Reading Binder Mutations Against Aspartate Ammonia-Lyase

The target is aspartate ammonia-lyase from Pseudomonadota, possibly only one domain of it. The binder is a minibinder of 68 residues. Nothing here has been tested at the bench: the structures and the effects on binding are all model predictions.

Target sequence: MASQKEKYHKGMSGEYAVASELHRRLISASVTYGNYKSADVIAFSDKSEKSVIIEVKTTSKNKWVVGSSKLPPPSQKPWVFVHMPEDLNACPRFFVFTQSELHDLLEPIENEYYRKFKEKHGEDYGSRAGVVNLNLKQALPFENKWKTLLSQLAG

Starting design, binder sequence: GAAEVRRLFKRYVPVFAAFERALFAYFDSDPEDPKKDERAERKALRKSQRLIRRLKRAVEEHQRAEAQ

Co-folded model of the target and the binder:
Amino acid sequence: MASQKEKYHKGMSGEYAVASELHRRLISASVTYGNYKSADVIAFSDKSEKSVIIEVKTTSKNKWVVGSSKLPPPSQKPWVFVHMPEDLNACPRFFVFTQSELHDLLEPIENEYYRKFKEKHGEDYGSRAGVVNLNLKQALPFENKWKTLLSQLAG
Amino acid sequence: GAAEVRRLFKRYVPVFAAFERALFAYFDSDPEDPKKDERAERKALRKSQRLIRRLKRAVEEHQRAEAQ
Repeated sequence: MASQKEKYHKGMSGEYAVASELHRRLISASVTYGNYKSADVIAFSDKSEKSVIIEVKTTSKNKWVVGSSKLPPPSQKPWVFVHMPEDLNACPRFFVFTQSELHDLLEPIENEYYRKFKEKHGEDYGSRAGVVNLNLKQALPFENKWKTLLSQLAG
Repeated sequence: GAAEVRRLFKRYVPVFAAFERALFAYFDSDPEDPKKDERAERKALRKSQRLIRRLKRAVEEHQRAEAQ
């Protein structure tokens, strides 16, 4: 009960922070609850009448889980990774990607992991379950890069 | 299209608020007798999820139409 409540608040804090940044940029945004591990922000521009579904991931640590077994394929889908500091007086940080940018960043890292696995075990990794992560250092070049997301909502 | 997305977006806001109230009632329920609050939470969750799916489908359909 208490752990679920804490996880809920942590996840929603990131979603509301993203929604706040969008409202500051005159974009209507609504948070959703899909499950406690991942949630979407739905954004709508009254001016252009365009809308997008934004994947939001929140962590207080130094990495986010991107996927459970495979790197997400290239697409225009926007992602916002939120670093929510444990220090409650510190401001959240935002790292904005398209799914294509995320894929291109992580693909070489995934390929190197699979190459080393083959060297060590003499066989390909195959379709074994695994966790794809994005770490904070890797995300730094994407901090506050709202322009690409906002361009999808422009007329 | 855009009108359907706007309509569903507006409908979703109060449904989410009702779900959140039910969720917190369940979180705060008596650990020895949580069943009423648990059932209310599950019902509200299902209603919210149905509307989220409709809204997401409407957004995706609109995006595809704009790309054509």

The binder is modelled as two helices joined by a short loop, and both helices touch the target. Helix 1 carries a run of aromatic residues. F9 lies against the target's S28, A29, S30 and I42, F16 against M12, V31 and Y33, and F24 and F27 against the target helix that holds K5 and Y8. Charged residues work around them: R6 forms salt bridges with the target's D46 and E49, D28 forms one with K5, and E20 hydrogen-bonds to Y8. On helix 2, L55 and V59 cover a greasy strand surface that includes I42 and I53, while K56 pairs with D40.

In each problem below, the parent sequence is the best design so far, and all the mutations named are made together. Try to answer before reading the solution.

1. Problem: Relative to the parent sequence, here the starting design, is the mutant with F to H at position 24 and P to R at position 34 a tighter or a looser binder of the target?
Solution: Neither; predicted affinity is about the same, and the parent stays. F24, on helix 1, sits against the target's K5, Y8 and H9. H24 keeps only light contact with Y8 and H9. Residue 34, at the start of helix 2, has no steady contact either way. Histidine is still aromatic, which may be why the thinner contact costs little.

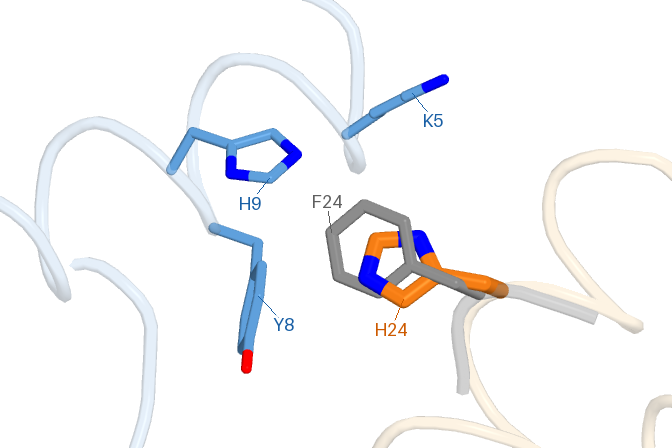
Binder F to H at position 24, near target residues K5, Y8 and H9; the old side chain is gray, the new one orange and the target's residues blue. Each close-up shows one of several predicted models, with close polar atoms joined by dashes; the text goes by what most predictions agree on, which may be fewer bonds.

2. Problem: If A became L at position 2 and E became L at position 20, would you call the result a stronger or a weaker binder?
Solution: Far weaker, by prediction, so the parent is unchanged. In the parent, A2 rests on the target's E49, and E20 hydrogen-bonds to Y8 while lying against it. The model finds no reliable placement for the mutant, so its new contacts are unknown. Leucine cannot replace the hydrogen bond of E20, a likely part of the loss, though the two mutations are not separated.

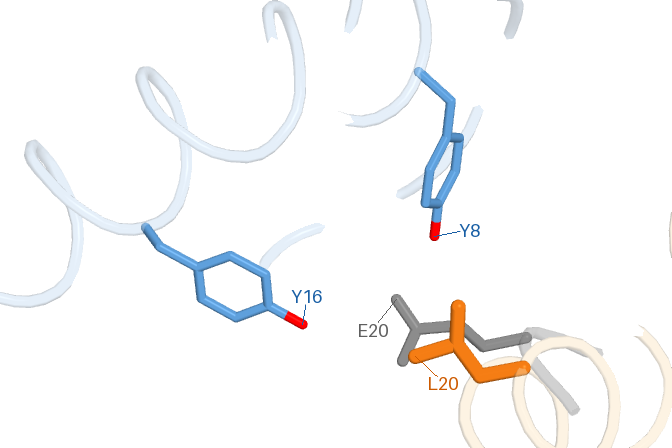
Binder E to L at position 20, laid onto the earlier design's pose, near target residues Y8 and Y16.

3. Problem: Does the combination of A to N at position 2, F to Q at position 16 and F to V at position 19 favour binding or disfavour it?
Solution: It is predicted to disfavour it, plainly, and the parent stays. A2 touches the target's E49, F16 covers M12, V31 and Y33, and F19 also lies on Y33. The mutant's own pose is uncertain. A polar glutamine probably suits the greasy, aromatic surface under F16 poorly, but the shares of the three mutations cannot be told apart.

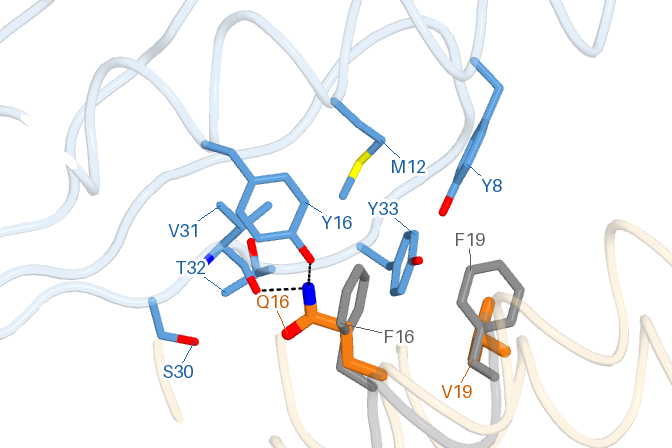
Binder F to Q at position 16 and F to V at position 19, near target residues Y8, M12, Y16, S30, V31, T32 and Y33.

4. Problem: Would F to L at position 19, V to H at position 59 and H to T at position 62 likely compromise the hold of the binder on the target?
Solution: Yes, severely, according to the model; the parent is kept. F19 sits on the target's Y33. On helix 2, V59 touches S51, V52 and I53, and the side chain of H62 hydrogen-bonds to the backbone of E49. No dependable pose emerges for the mutant. Placing a polar histidine where valine met I53 may be part of the trouble.

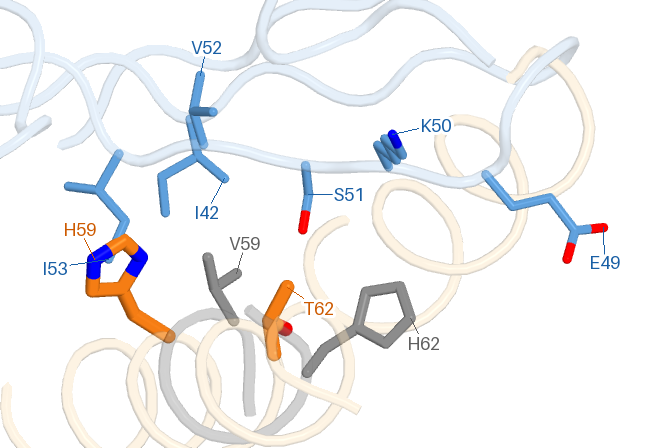
Binder V to H at position 59 and H to T at position 62, laid onto the earlier design's pose, near target residues I42, E49, K50, S51, V52 and I53.

5. Problem: Does the mutant with R to M at position 6 and Y to F at position 12 show enhanced affinity over the parent sequence?
Solution: No, its predicted affinity is greatly diminished, and the parent stands. R6 lies on the target's F44 and forms salt bridges with D46 and E49; Y12 sits against T32. How the mutant docks is unclear. Methionine has no charge to offer the two acids, which probably hurts, but the mutation at position 12 may contribute too.

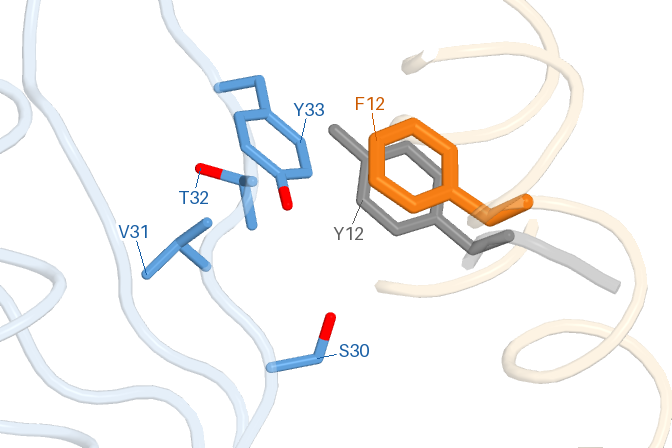
Binder Y to F at position 12, near target residues S30, V31, T32 and Y33.

6. Problem: Is the mutant with Y to K at position 12 and E to W at position 66 a tighter or a looser binder than the parent sequence?
Solution: Looser, the model predicts, so nothing is carried forward. Y12 rests on the target's T32, while E66, late in helix 2, makes slight contact with K50. The mutant's contacts cannot be read with confidence. Lysine swaps an aromatic ring for a flexible charged chain, which may suit this spot less well; the effect of W66 is not isolated.

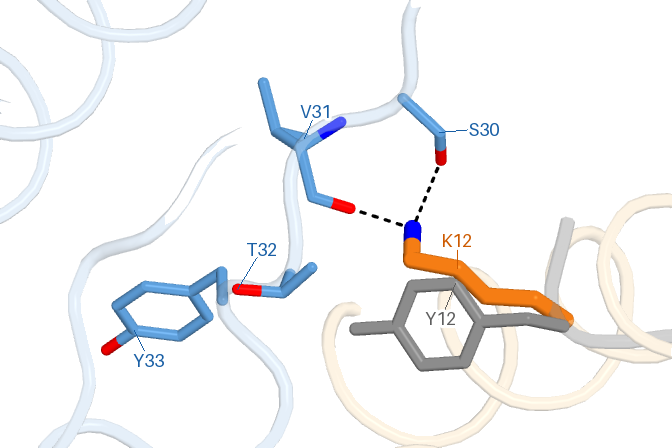
Binder Y to K at position 12, near target residues S30, V31, T32 and Y33.

7. Problem: If A became K at position 2, F became I at position 24, D became Y at position 28 and Q became M at position 49, would the result be a stronger or a weaker binder?
Solution: Much weaker, as predicted, and the parent remains. A2 touches the target's E49, F24 covers K5, Y8 and H9, D28 forms a salt bridge with K5, and Q49 grazes G34. The model gives no trustworthy pose for the mutant. Tyrosine lacks the negative charge that D28 offers K5, a plausible share of the loss among four mutations.

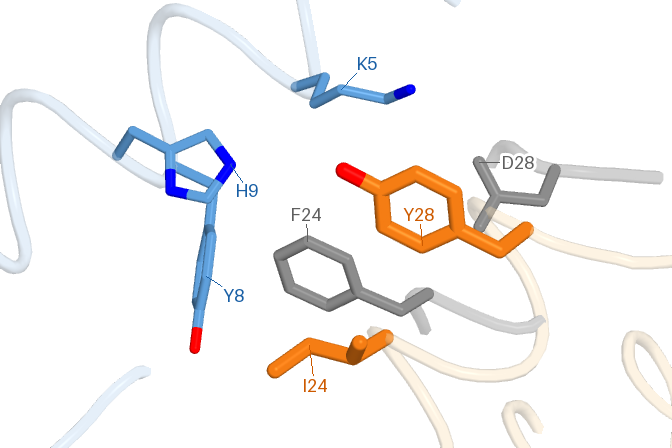
Binder F to I at position 24 and D to Y at position 28, near target residues K5, Y8 and H9.

8. Problem: Does the set K to E at position 10, E to M at position 41 and V to I at position 59 favour binding or disfavour it?
Solution: It favours it, by prediction, and this mutant becomes the parent sequence. Residues 10 and 41 have no steady contact before or after. V59 touched the target's S51, V52 and I53; I59 meets I42, S51 and I53. F16 also gains T32, and K56 gains I42. The larger greasy side chain probably suits the two isoleucines, though the other mutations are not ruled out.

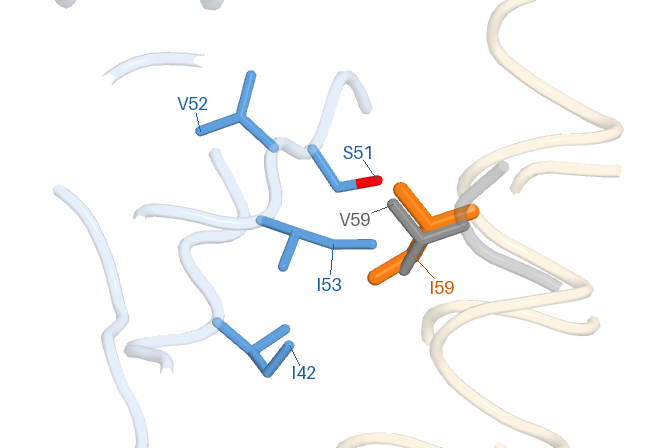
Binder V to I at position 59, near target residues I42, S51, V52 and I53.

9. Problem: Would P to R at position 34 and E to R at position 60 likely compromise the hold of the binder on the target?
Solution: Unlikely; the hold is predicted to tighten, and both mutations are carried forward. Residue 34 only grazes the target's M1, before and after. On helix 2, E60 had slight contact with I53, and R60 makes a fuller one. Arginine's longer side chain may explain that better cover, although the gain belongs to the pair.

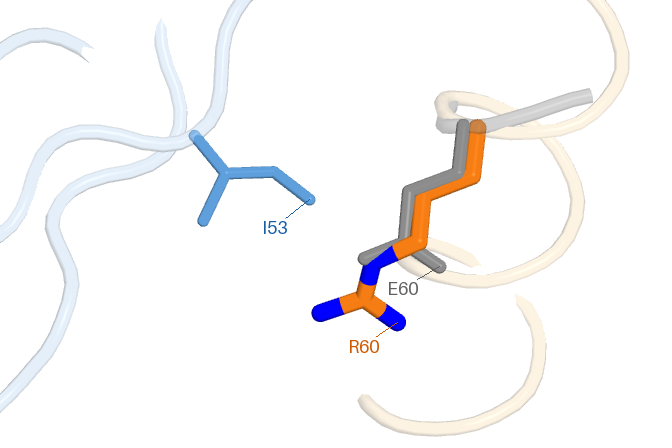
Binder E to R at position 60, near target residue I53.

10. Problem: Does the mutant with R to Q at position 6, F to Q at position 16, S to K at position 29 and E to R at position 66 show enhanced affinity?
Solution: No, the model expects a large drop, and the parent is unchanged. R6 holds the target's F44, D46 and E49, F16 covers V31, T32 and Y33, and E66 lightly meets K50. S29, in the loop, touches nothing steadily. The mutant's placement is unresolved. Losing R6's positive charge opposite two acids is a likely contributor, but not a proven sole cause.

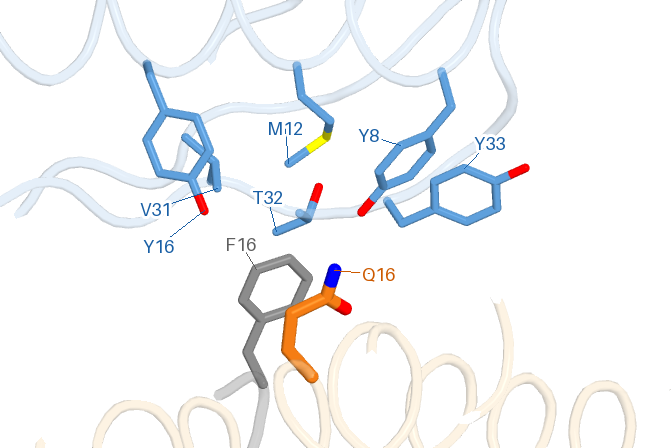
Binder F to Q at position 16, near target residues Y8, M12, Y16, V31, T32 and Y33.

11. Problem: Relative to the parent, is the mutant with F to L at position 19, E to V at position 20, L to G at position 55 and E to N at position 66 tighter or looser?
Solution: Far looser, in the model's estimate; the parent is retained. F19 lies on the target's Y33, E20 hydrogen-bonds to Y8 and Y16, L55 covers I42, and E66 brushes K50. The mutant has no settled pose. Glycine has no side chain to cover I42, and this may add to the loss, with three other mutations also in play.

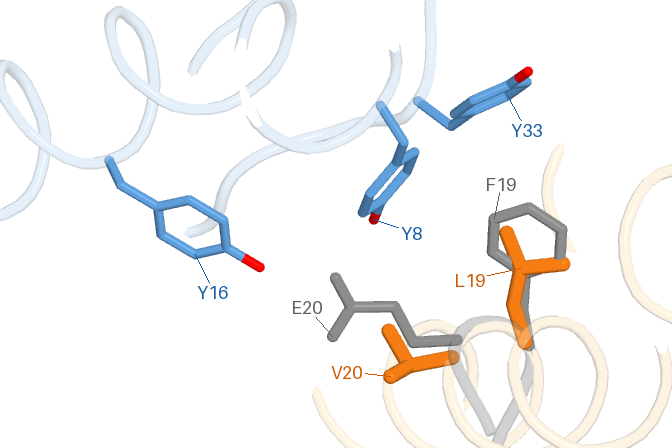
Binder F to L at position 19 and E to V at position 20, laid onto the earlier design's pose, near target residues Y8, Y16 and Y33.

12. Problem: If R became K at position 6 and F became V at position 9, would the result be a stronger or a weaker binder?
Solution: Neither; the prediction is comparable to before, and the parent stays. K6 keeps the target's F44 but loses the salt bridges with D46 and E49. F9 covered S28, A29, S30, I42 and F44, while V9 only grazes S30. Y12 and F16 lose contacts as well; I59 gains I42, and H62's side chain gains a hydrogen bond to the backbone of E49. These contacts do not clearly explain so even a result.

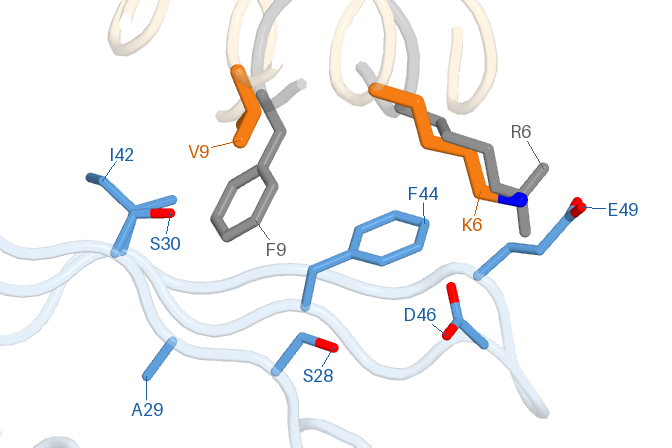
Binder R to K at position 6 and F to V at position 9, near target residues S28, A29, S30, I42, F44, D46 and E49.

13. Problem: Does the trio V to N at position 5, R to P at position 6 and L to M at position 23 favour binding or disfavour it?
Solution: It strongly disfavours it, by prediction, so the parent carries on. V5 touches the target's F44, R6 adds its salt bridges with D46 and E49, and L23 lies on Y8. The mutant's contacts remain unknown. Proline brings no charge to those acids, a probable part of the damage, though the trio is not separated.

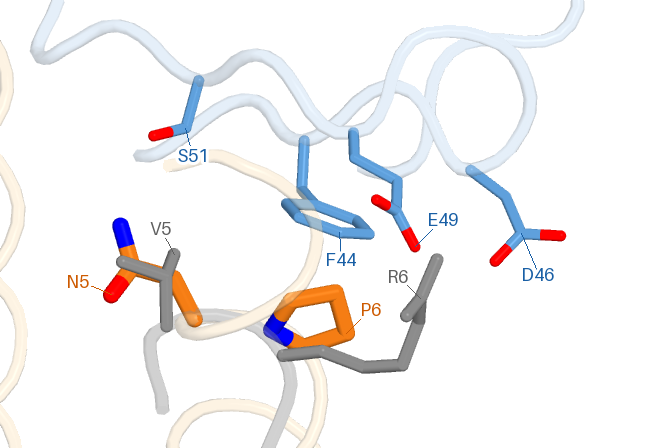
Binder V to N at position 5 and R to P at position 6, laid onto the earlier design's pose, near target residues F44, D46, E49 and S51.

14. Problem: Would V to A at position 15 and L to I at position 23 likely compromise the binder's hold?
Solution: Unlikely; the hold is predicted to tighten, and this mutant becomes the parent. Residue 15 has no steady contact in either version. I23 stays on the target's Y8, as L23 did. F19 now reaches Y8 too, while E20 no longer lies against it. Isoleucine keeps the greasy contact, but the contacts do not show which mutation brings the gain.

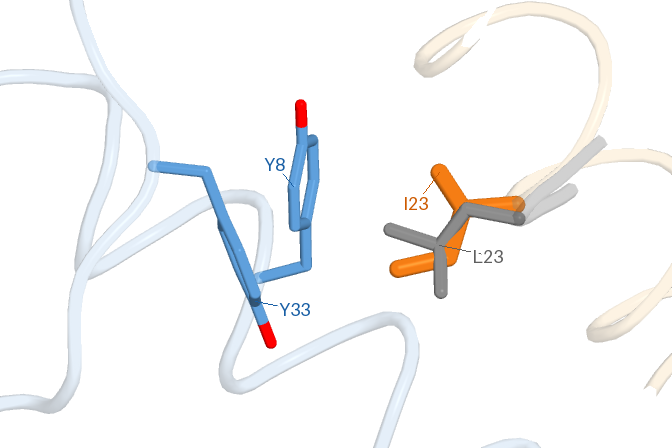
Binder L to I at position 23, near target residues Y8 and Y33.

15. Problem: Does the mutant with E to V at position 20, I to L at position 23 and K to F at position 56 show enhanced affinity?
Solution: No, predicted affinity is sharply diminished, and the parent stays. E20 hydrogen-bonds to the target's Y8 and Y16, I23 sits on Y8, and K56 touches I42 and I53 while forming a salt bridge with D40. The mutant's pose is not reliable. Phenylalanine could still meet the isoleucines but cannot pair with D40, which probably matters here.

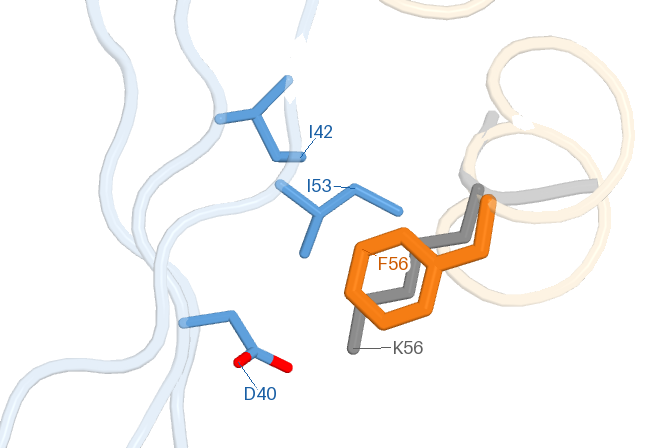
Binder K to F at position 56, near target residues D40, I42 and I53.

16. Problem: Is the mutant with V to I at position 5, P to K at position 14, D to Q at position 33 and I to V at position 52 tighter or looser than the parent?
Solution: Tighter, the model predicts, and all four mutations are carried forward. I5 keeps V5's contact with the target's F44. Residues 14 and 33 touch nothing steadily. V52 has only light contact with T32 and I42, less than I52 had. Isoleucine's extra bulk may help against F44, but the contacts alone do not account for the gain.

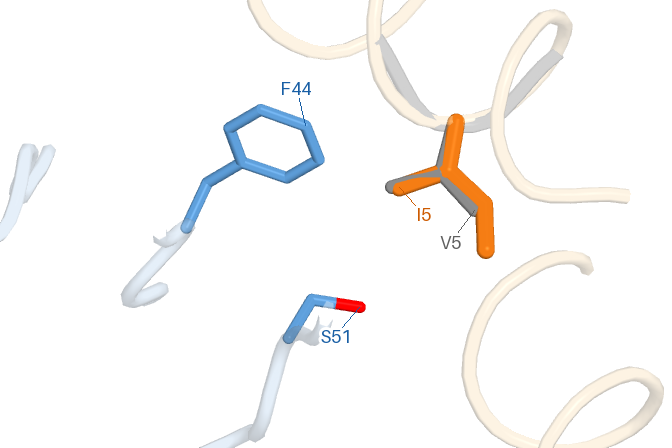
Binder V to I at position 5, near target residues F44 and S51.

17. Problem: If F became D at position 19, Y became S at position 26, L became H at position 45 and R became L at position 60, would the binder be stronger or weaker?
Solution: Far weaker, by prediction, and the parent remains. D19 keeps the target's Y33 but loses Y8, and S26 gives up Y26's contact with M1. H45 still touches Y33, and L60 still touches I53. V52 gains T32, while F24 loses H9. A charged aspartate is probably a poor substitute for an aromatic ring between two tyrosines, though the loss is shared among four mutations.

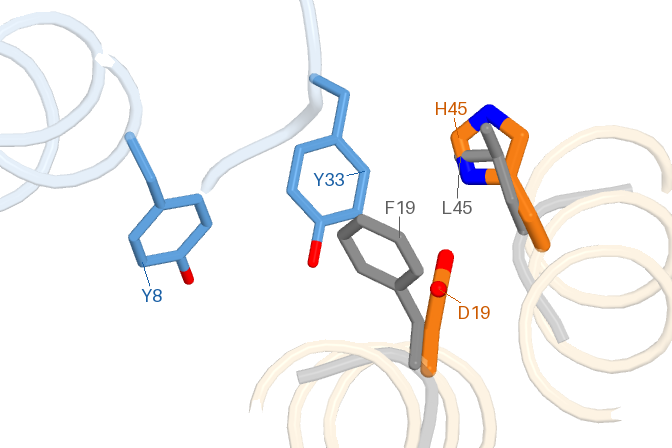
Binder F to D at position 19 and L to H at position 45, near target residues Y8 and Y33.

18. Problem: Does the set R to S at position 6, F to W at position 16 and K to Y at position 56 favour binding or disfavour it?
Solution: It is predicted to disfavour it strongly, and the parent stands. S6 keeps the target's F44 but not the salt bridges with D46 and E49. Y56 keeps I42 and I53 and hydrogen-bonds to D40, but the salt bridge is gone. W16 retains all of F16's contacts and adds a hydrogen bond to Y16. Two positive charges facing target acids disappear, the likeliest reason.

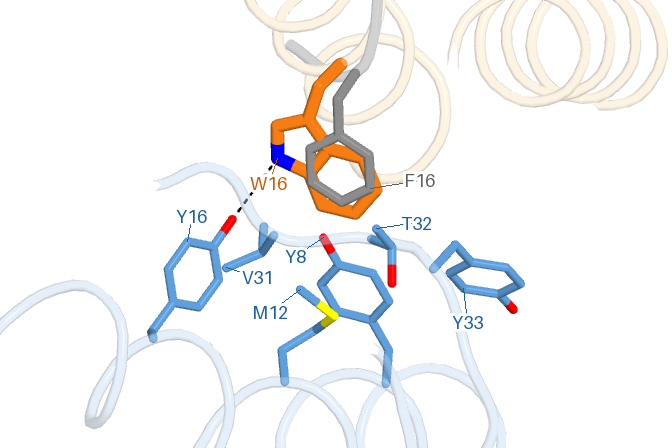
Binder F to W at position 16, near target residues Y8, M12, Y16, V31, T32 and Y33.

The best design overall is the mutant from problem 16, predicted to bind far better than the starting design.

Final design, binder sequence: GAAEIRRLFERYVKAFAAFERAIFAYFDSDPEQRKKDERAMRKALRKSQRLVRRLKRAIREHQRAEAQ

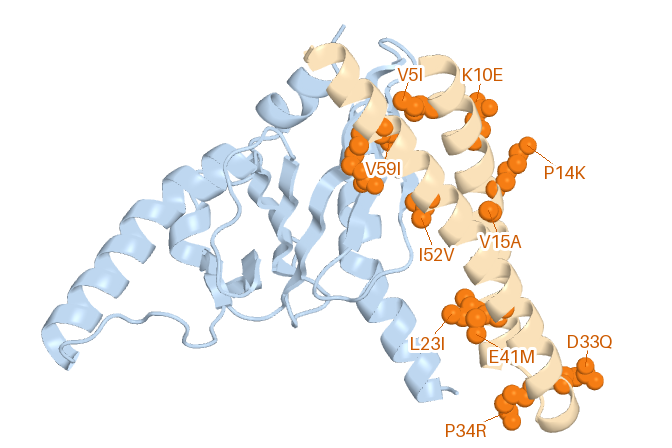
The whole final complex, with the target in pale blue, the binder in pale orange and the side chains that differ from the start as orange spheres.

What this target wants from a binder

The predictions favor a helix 1 with a greasy, largely aromatic face. F16 and F19 cover the target's Y33 and its neighbours, and every mutant altered at either position scores worse, though always alongside other mutations. F24 and F9 look more forgiving, since H24 and V9 each appear in a mutant that holds level. Isoleucine is favored at positions 5 and 23, against F44 and Y8, and at position 59, against I42 and I53.

Charge should match the target. A positive side chain is favored at position 6, near D46 and E49: lysine appears in a level result, while the uncharged replacements all appear in large losses. K56 opposite D40 follows the same pattern, as both aromatic replacements come with large losses. E20 suits Y8 and Y16, and D28 suits K5. Arginine at position 60 is favored over glutamate beside I53.

The predictions advise against greasy residues in place of E20, polar ones at positions 16 and 59, and the loss of charge at positions 6 and 56. Because the mutations came in groups, these are leanings rather than isolated effects.